Biochemist: A lone tyrosine sits among the strand residues of this site, on a transcriptional antiterminator from Shewanellaceae.

The target sequence is: MMTPYQPISCSLYDQIELACIKGKTIKIELLDGSEITAVPKTTETHSDKNEYLVLTNAEQEVSIRLDLIAMLHFCL

The starting antibody Fv is: VH: EVQLVESGAEVKKPGSSVKVSCKASGGSFRLSLMTWVRQAPGQGLEWVGGFDIILDMINYAQKFQGRVTITADESTSTAYMELTSLTSEDTAVYYCARMPGPVIFSDNPWGQGTLVTVSS VL: DIQLTQSPSSLSASVGDRVTITCQASQDIDAYLNWYQQKPGKAPNLLIYDVSKLQTGVPSRFRGSGSGTDFTFTISSLQPEDIATYYCQQNYDYPITFGQGTRLEIK

A model of the two together, with the target as the first chain:
């Protein structure tokens, strides 16, 4: 995986937007195979000029750079 | 909330090796994959190495390249930092930590530190 | 390597004082600058990330600002519990580096 930000596919971006609209707990699989189970909230552009997915679970907030996301699983 | 608990202090002879452990509890460990930072007595903070999730690889500060190895055991939620060919200049407190990066958490815990003393 | 130079290296101030610490990077690091507090005998603790964003649970008297090469950390009204050494840290490029630290004492 490249360190510089790479635009993600339109299909994945649409899924991310849909996930934020639905606001349900999903499983997010990252490029290295790790997984996060959380509620997607919104996307944000950070000061590094890259776009991030903002997630919450329980009492934590997590922001993930979009190009780290391999797949979303809408069913838990 | 993730808590990081490190192994106990160690006293080592020059030329030997040390392996410091860092156990995560209270949350997902894999995404906390460790940054290791050391601090010599009375001195500032020095990065040793850590995992780059974008590159899916571990990066090391050049001064440690070739004698440091950072690993993790997912089944025990434990990360390790092994440093070989120790000299007295390696005497320091070694911390594992979660630091801000391409994945940013609302908590960024540090271990309590492991004092490694290298003396002849 | 990106060098971070903090000023001052140490200072002494009274409770209620405004305290300012600066951090200068040897190259443009955009906004990839964090601030840590380390109390005596304890591990460092993240106070501010991405220049100005307060870590959860950090009192609002702590503030950060700047961009590029020049960054500022401010305590608006110094409290007794703020005795610590403060470090800036960059994550713009490898190796990750810290400033040399600023030791803050209460007069």
């Amino acid at each position: 995986m490249m360190t510089p930000y790479q635009p993600i596919s339109c299909s994945l971006y649409d899924q991310i937007e849909l996930a934020c609209i639905k606001g349900k707990t999903i499983k997010i699989e990252l490029l290295d195979g790790s997984e996060i189970t959380a509620v997607p909230k919104t996307t944000e552009t950070h000061s590094d000029k890259n776009e991030y997915l903002v997630l919450t679970n329980a009492e934590q907030e997590v922001s993930i750079r979009l190009d780290l996301i391999a797949m979303l699983h809408f069913c838990l | 909330e993730v808590q990081l608990v490190e192994s106990g202090a160690e006293v080592k002879k020059p030329g030997s090796s040390v392996k410091v452990s860092c156990k995560a509890s209270g949350g997902s460990f894999r995404l906390s994959l460790m940054t290791w930072v050391r601090q010599a007595p009375g001195q500032g903070l020095e990065w040793v190495g850590g995992f780059d999730i974008i590159l899916d690889m571990i990066n090391y500060a050049q001064k440690f390249q070739g004698r440091v190895t950072i690993t993790a055991d997912e089944s025990t939620s434990t990360a390790y930092m092994e440093l070989t060919s120790l000299t007295s200049e390696d005497t320091a407190v070694y911390y594992c930590a979660r630091m801000p990066g391409p994945v940013i958490f609302s908590d960024n815990p540090w271990g309590q530190g492991t004092l490694v003393t290298v003396s002849s | 390597d990106i060098q971070l130079t903090q000023s001052p290296s140490s200072l002494s101030a009274s409770v209620g004082d405004r305290v300012t610490i600066t951090c200068q990077a040897s190259q443009d690091i955009d906004a990839y600058l964090n601030w840590y507090q380390q109390k005596p005998g304890k591990a460092p603790n993240l106070l501010i990330y991405d220049v100005s964003k307060l870590q959860t649970g950090v009192p609002s008297r702590f503030r950060g600002s700047g961009s590029g090469t020049d960054f500022t950390f401010t305590i608006s009204s110094l409290q007794p519990e703020d005795i610590a050494t403060y470090y800036c840290q960059q994550n713009y490029d490898y190796p990750i580096t810290f400033g040399q630290g600023t030791r803050l004492e209460i007069k």

Structural biologist: Every structure and outcome here is a computational prediction of the interface, not a measurement. Numbering runs sequentially along each chain. Antibody residues carry VH or VL, and all others are the target's.

Biochemist: Does arginine in place of VL Lys53 push affinity up or down?

Structural biologist: Up, by prediction, and this becomes the working design. The CDR-L2 lysine only grazes His46, whereas arginine rests against it and forms a salt bridge with Glu44. Its longer reach and flat guanidinium group probably let it engage both.

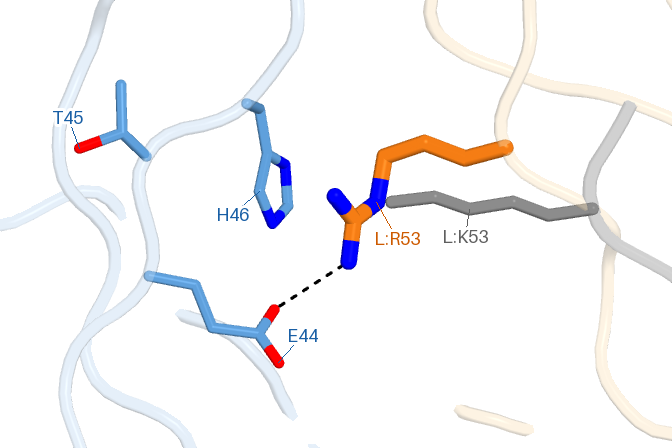
Arginine (orange) in place of VL Lys53 (gray), with target Glu44, Thr45 and His46 in blue. Only one of the repeated predictions is pictured each time, with dashes for its possible hydrogen bonds; the text counts only contacts that most of the models share.

Biochemist: Any binding benefit from phenylalanine in place of VH Pro102?

Structural biologist: None, it's a large predicted liability. This CDR-H3 proline lies against Leu68 and shares a backbone hydrogen bond with Arg65. The variant can't be placed reliably on the target, so I can only infer that the loop needs proline's rigidity or compactness.

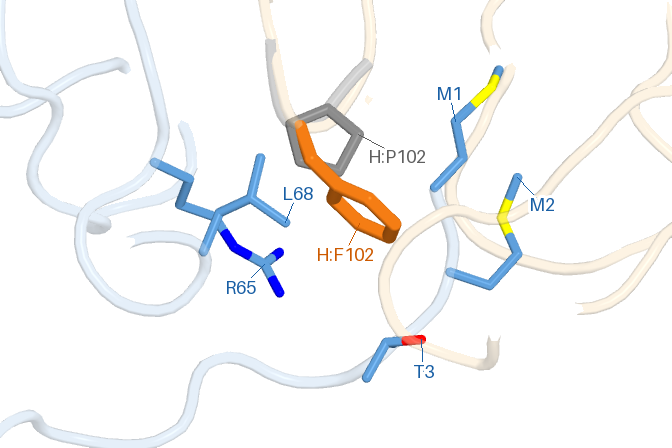
Phenylalanine in place of VH Pro102, with target Thr3, Arg65 and Leu68.

Biochemist: How would you classify binding with leucine in place of VH Ile54?

Structural biologist: Greatly increased in the model, so it's carried forward. The CDR-H2 isoleucine contacts Thr3 and Leu68, while leucine meets target Leu30 instead. VL Tyr32 also gains Met1, and VH Asp56 no longer sits near the like-charged Asp32. Different branching may let the interface settle with less repulsion.

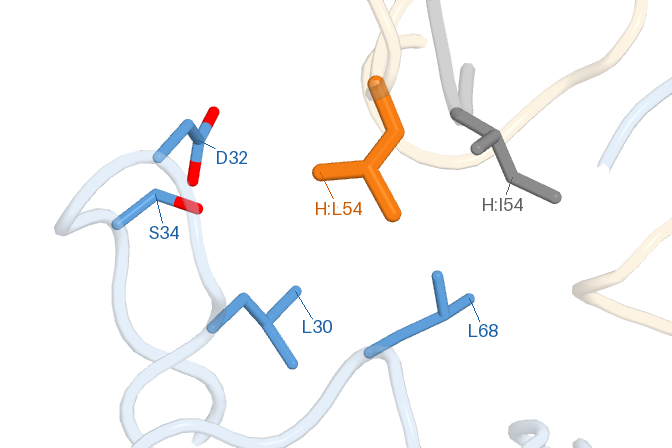
Leucine in place of VH Ile54, the old binder overlaid on the new pose, with target Leu30, Asp32 and Leu68.

Biochemist: With aspartate in place of VH Ser106, does the antibody attach better?

Structural biologist: No, it's predicted to attach about as before, so serine stays. Both residues, in CDR-H3, lean on Glu61, pair with it backbone to backbone, and hydrogen-bond to its main chain through their side chains. VH Arg30 loses its salt bridge to Asp32, with no evident net cost.

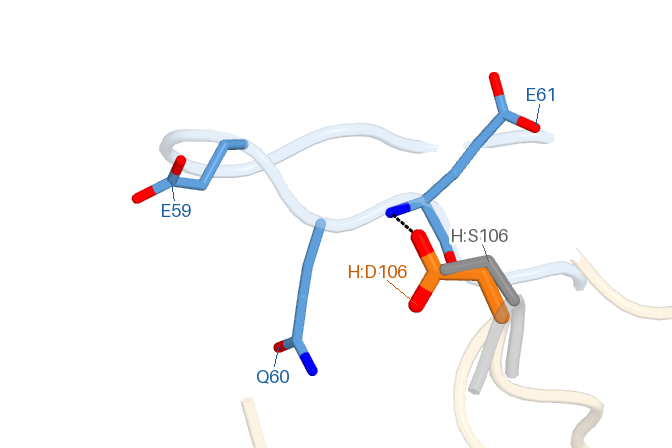
Aspartate in place of VH Ser106, with target Glu59, Gln60 and Glu61.

Biochemist: Is the variant with methionine in place of VH Phe105 worse than the working design?

Structural biologist: Yes, its computed binding is far worse. Both CDR-H3 side chains touch Val62, so the contacts don't explain the drop. Perhaps a rigid ring covers that strand better than a flexible chain can.

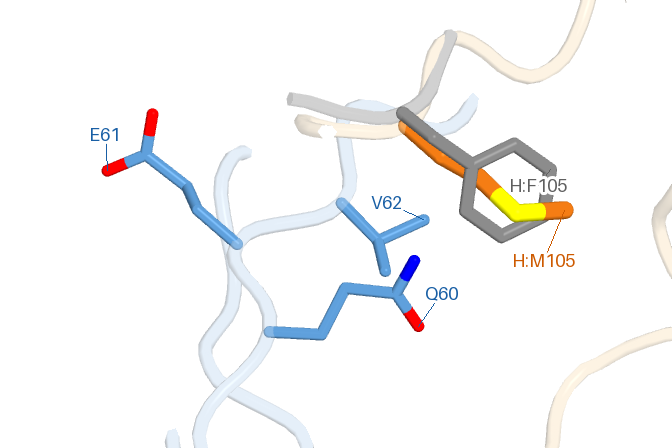
Methionine in place of VH Phe105, with target Gln60, Glu61 and Val62.

Biochemist: Which way does lysine in place of VH Ser106 move affinity?

Structural biologist: Down, the model says. Lysine keeps the backbone pairing with Glu61 but loses the side-chain hydrogen bond and the snug contact. Serine and aspartate both supply those, which suggests a short polar group matters more here than a charge opposite to the glutamate's.

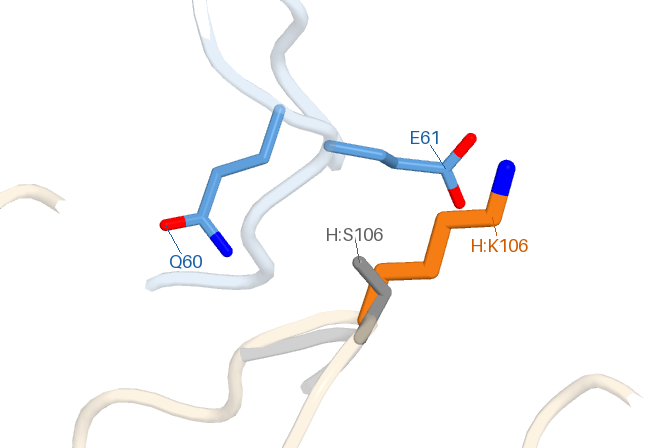
Lysine in place of VH Ser106, with target Gln60 and Glu61.

Biochemist: Is there any benefit from valine in place of VH Ile104?

Structural biologist: None, it's expected to weaken binding. In the working design this CDR-H3 isoleucine presses against that tyrosine, Tyr52. Valine keeps the backbone bond to Ser63 but, one carbon shorter, apparently can't reach the ring. VL Tyr32 also loses a hydrogen bond to Asn50, and VH Arg30 trades its Asp32 salt bridge for a bond to the Glu35 backbone.

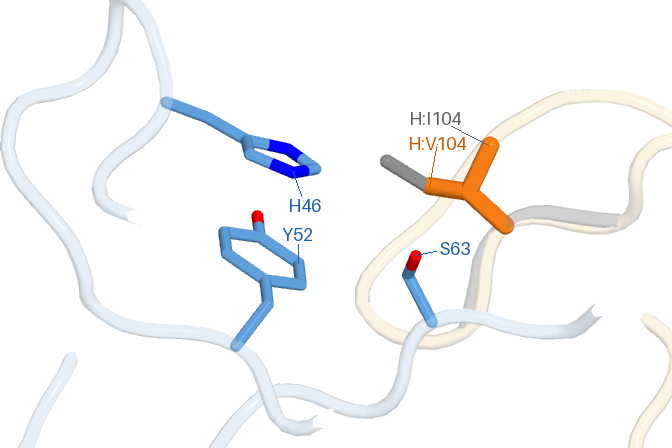
Valine in place of VH Ile104, with target His46, Tyr52 and Ser63.

Biochemist: Is binding increased, decreased or unchanged with leucine in place of VL Arg53?

Structural biologist: Sharply decreased, by prediction. The Glu44 salt bridge and His46 contact disappear, leucine finds no stable partner, and VL Asp93 loses touch with Met1. With lysine also trailing arginine, this spot seems to want both reach and positive charge.

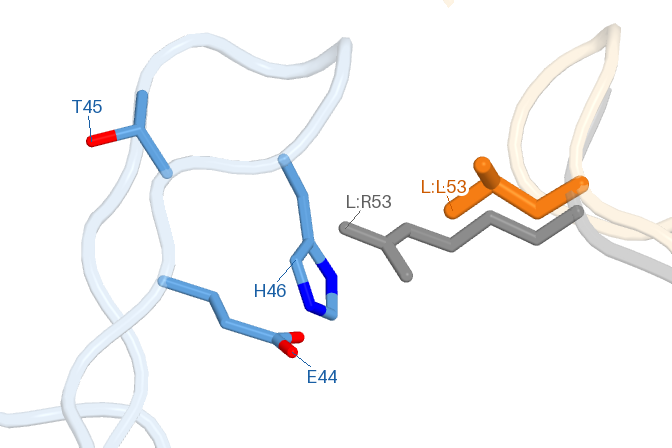
Leucine in place of VL Arg53, with target Glu44, Thr45 and His46.

Biochemist: Does leucine in place of VH Ser28 make the antibody attach better?

Structural biologist: Yes, it attaches better in the model, and the mutation joins the working design. The CDR-H1 serine merely brushes Gln60, while leucine reaches Val62, and VH Phe105 gains contact with Gln60. Leucine probably extends the nonpolar cover that the phenylalanine gives Val62.

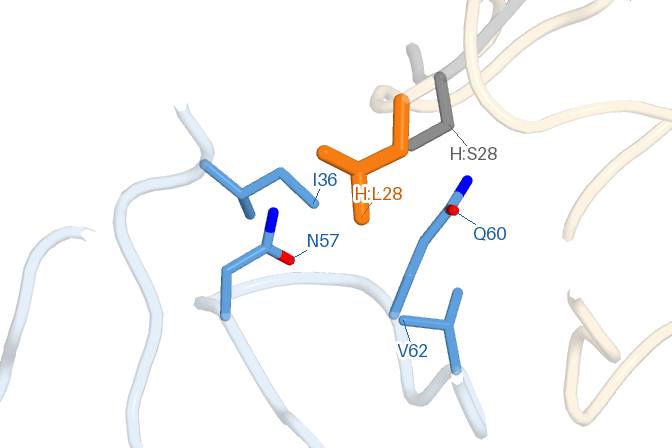
Leucine in place of VH Ser28, with target Ile36, Gln60 and Val62.

Biochemist: Is the variant with leucine in place of VL Asp30 a worse binder?

Structural biologist: No, they're comparable in predicted binding, and aspartate stays. This CDR-L1 residue forms a salt bridge with Lys49 in the starting complex but has no lasting partner in the working design. Leucine only skims Met1, so little seems lost or gained.

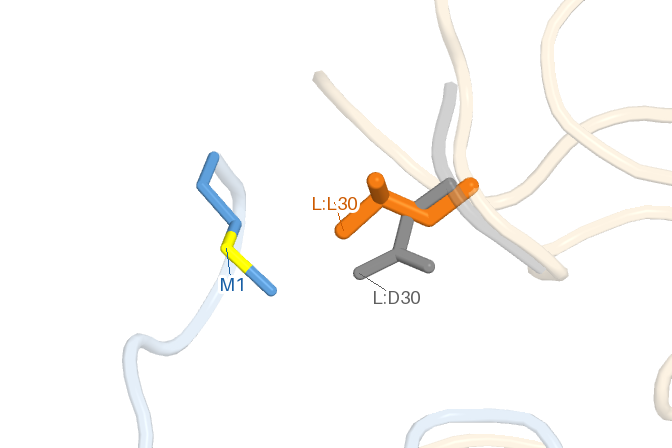
Leucine in place of VL Asp30, with target Met1.

Biochemist: In your view, does lysine in place of VH Phe105 send affinity up or down?

Structural biologist: Far down, as computed. The ring lies across Gln60 and Val62, and with lysine no trustworthy bound arrangement emerges. Charge beside a valine is probably costly, but uncharged methionine also fares badly, so the ring itself seems important.

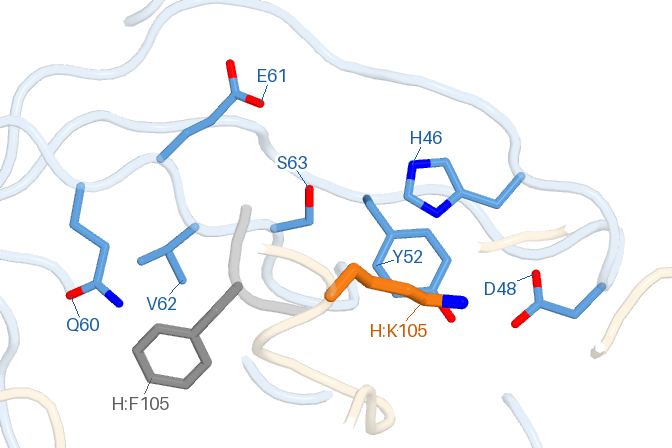
Lysine in place of VH Phe105, with target Tyr52, Gln60 and Val62.

Biochemist: Any gain from alanine in place of VH Met57?

Structural biologist: No predicted benefit, no harm, and methionine remains. This CDR-H2 side chain makes only glancing contact with Met2, and alanine makes no consistent contact. The position appears to contribute little.

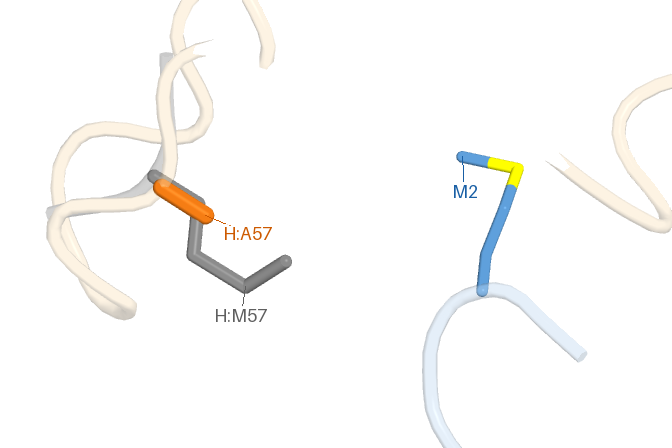
Alanine in place of VH Met57, with target Met2.

Biochemist: How do you classify the effect of glutamate in place of VH Gly27?

Structural biologist: Modelled binding is greatly decreased. The CDR-H1 glycine's backbone hydrogen-bonds to Gln60, whereas glutamate loses that bond and hardly reaches Asn57. VH Leu28 leaves Val62, VH Leu54 swaps target Leu30 for Thr3, and VH Asp56 again approaches Asp32. VH Pro102 loses Thr3, though VH Ile53 gains Leu68. An acidic side chain here may shift how the whole VH domain sits.

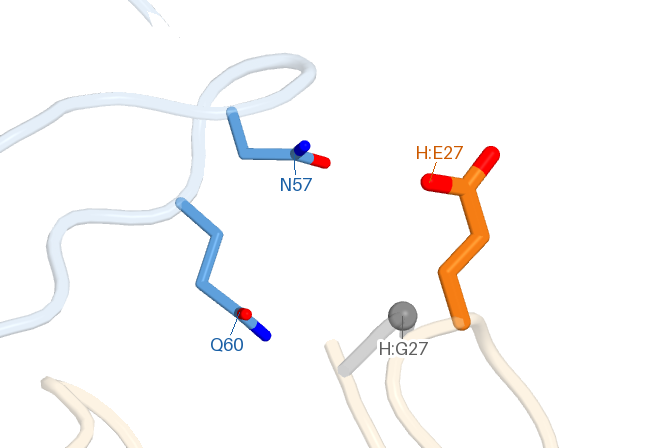
Glutamate in place of VH Gly27, with target Asn57 and Gln60.

Biochemist: With tyrosine in place of VH Leu28, is attachment better than before?

Structural biologist: No, it's predicted to attach less well. Tyrosine touches Ile36, Asn57 and Gln60 and hydrogen-bonds to Asn57, but it gives up Val62, and VH Phe105 loses Gln60. Serine misses Val62 too, so covering that valine seems worth more than these new contacts.

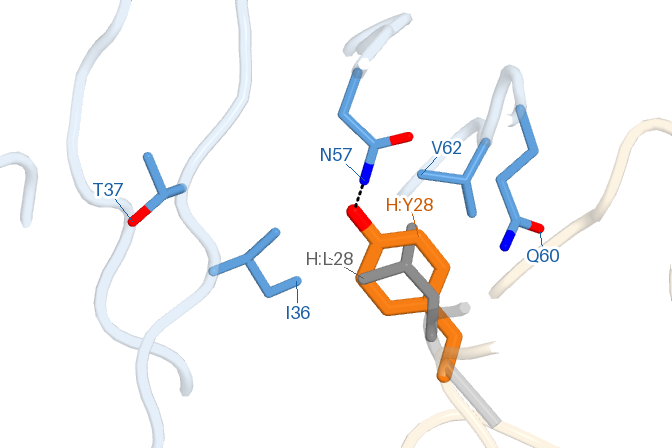
Tyrosine in place of VH Leu28, with target Ile36, Asn57, Gln60 and Val62.

Biochemist: Does the variant with tryptophan in place of VL Tyr92 bind worse than the working design?

Structural biologist: No, the predictions are comparable, so tyrosine is kept. Either CDR-L3 residue sits against Met1 and shares a backbone hydrogen bond with Met2. The larger ring apparently adds nothing.

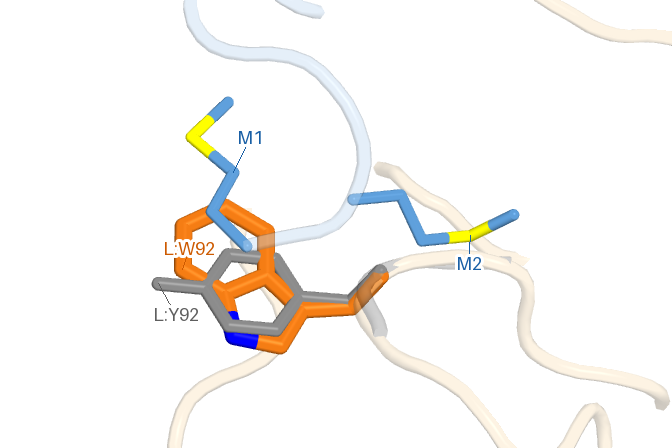
Tryptophan in place of VL Tyr92, with target Met1 and Met2.

Biochemist: Which design comes out best overall?

Structural biologist: The one with arginine in place of VL Lys53, leucine in place of VH Ile54 and leucine in place of VH Ser28. Its interface is confidently modelled, and its predicted binding is far better than the starting design's.

Its sequence is: VH: EVQLVESGAEVKKPGSSVKVSCKASGGLFRLSLMTWVRQAPGQGLEWVGGFDILLDMINYAQKFQGRVTITADESTSTAYMELTSLTSEDTAVYYCARMPGPVIFSDNPWGQGTLVTVSS VL: DIQLTQSPSSLSASVGDRVTITCQASQDIDAYLNWYQQKPGKAPNLLIYDVSRLQTGVPSRFRGSGSGTDFTFTISSLQPEDIATYYCQQNYDYPITFGQGTRLEIK

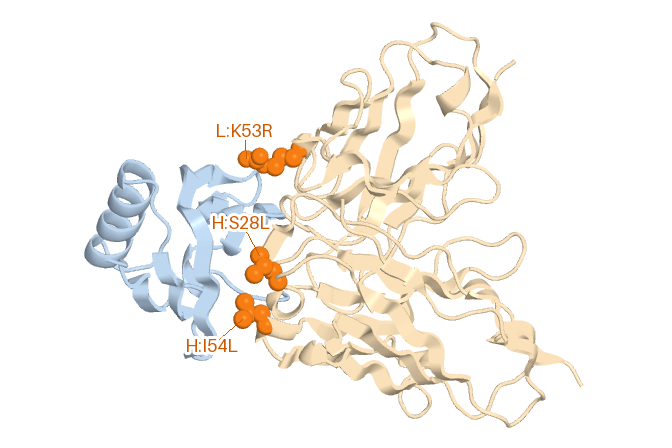
The final complex, with the target pale blue, the binder pale orange and side chains that differ from the start as orange spheres.

Biochemist: So what does this target want from a binder?

Structural biologist: The predictions favor a CDR-H3 that pairs its backbone with Glu61, Ser63 and Arg65. That loop does best with proline at VH 102, isoleucine reaching Tyr52 at VH 104, an aromatic ring over Val62 at VH 105, and a short polar residue at VH 106. Around it, they favor glycine at VH 27, leucines at VH 28 and VH 54 for target Val62 and Leu30, and arginine at VL 53 for Glu44 and His46. VH 57, VL 30 and VL 92 tolerate the mutations tried without gaining from them.

They argue against a bulky ring at VH 102 or VH 28, a shorter side chain at VH 104, losing the ring at VH 105, lysine at VH 106, glutamate at VH 27, and a nonpolar replacement for the arginine at VL 53.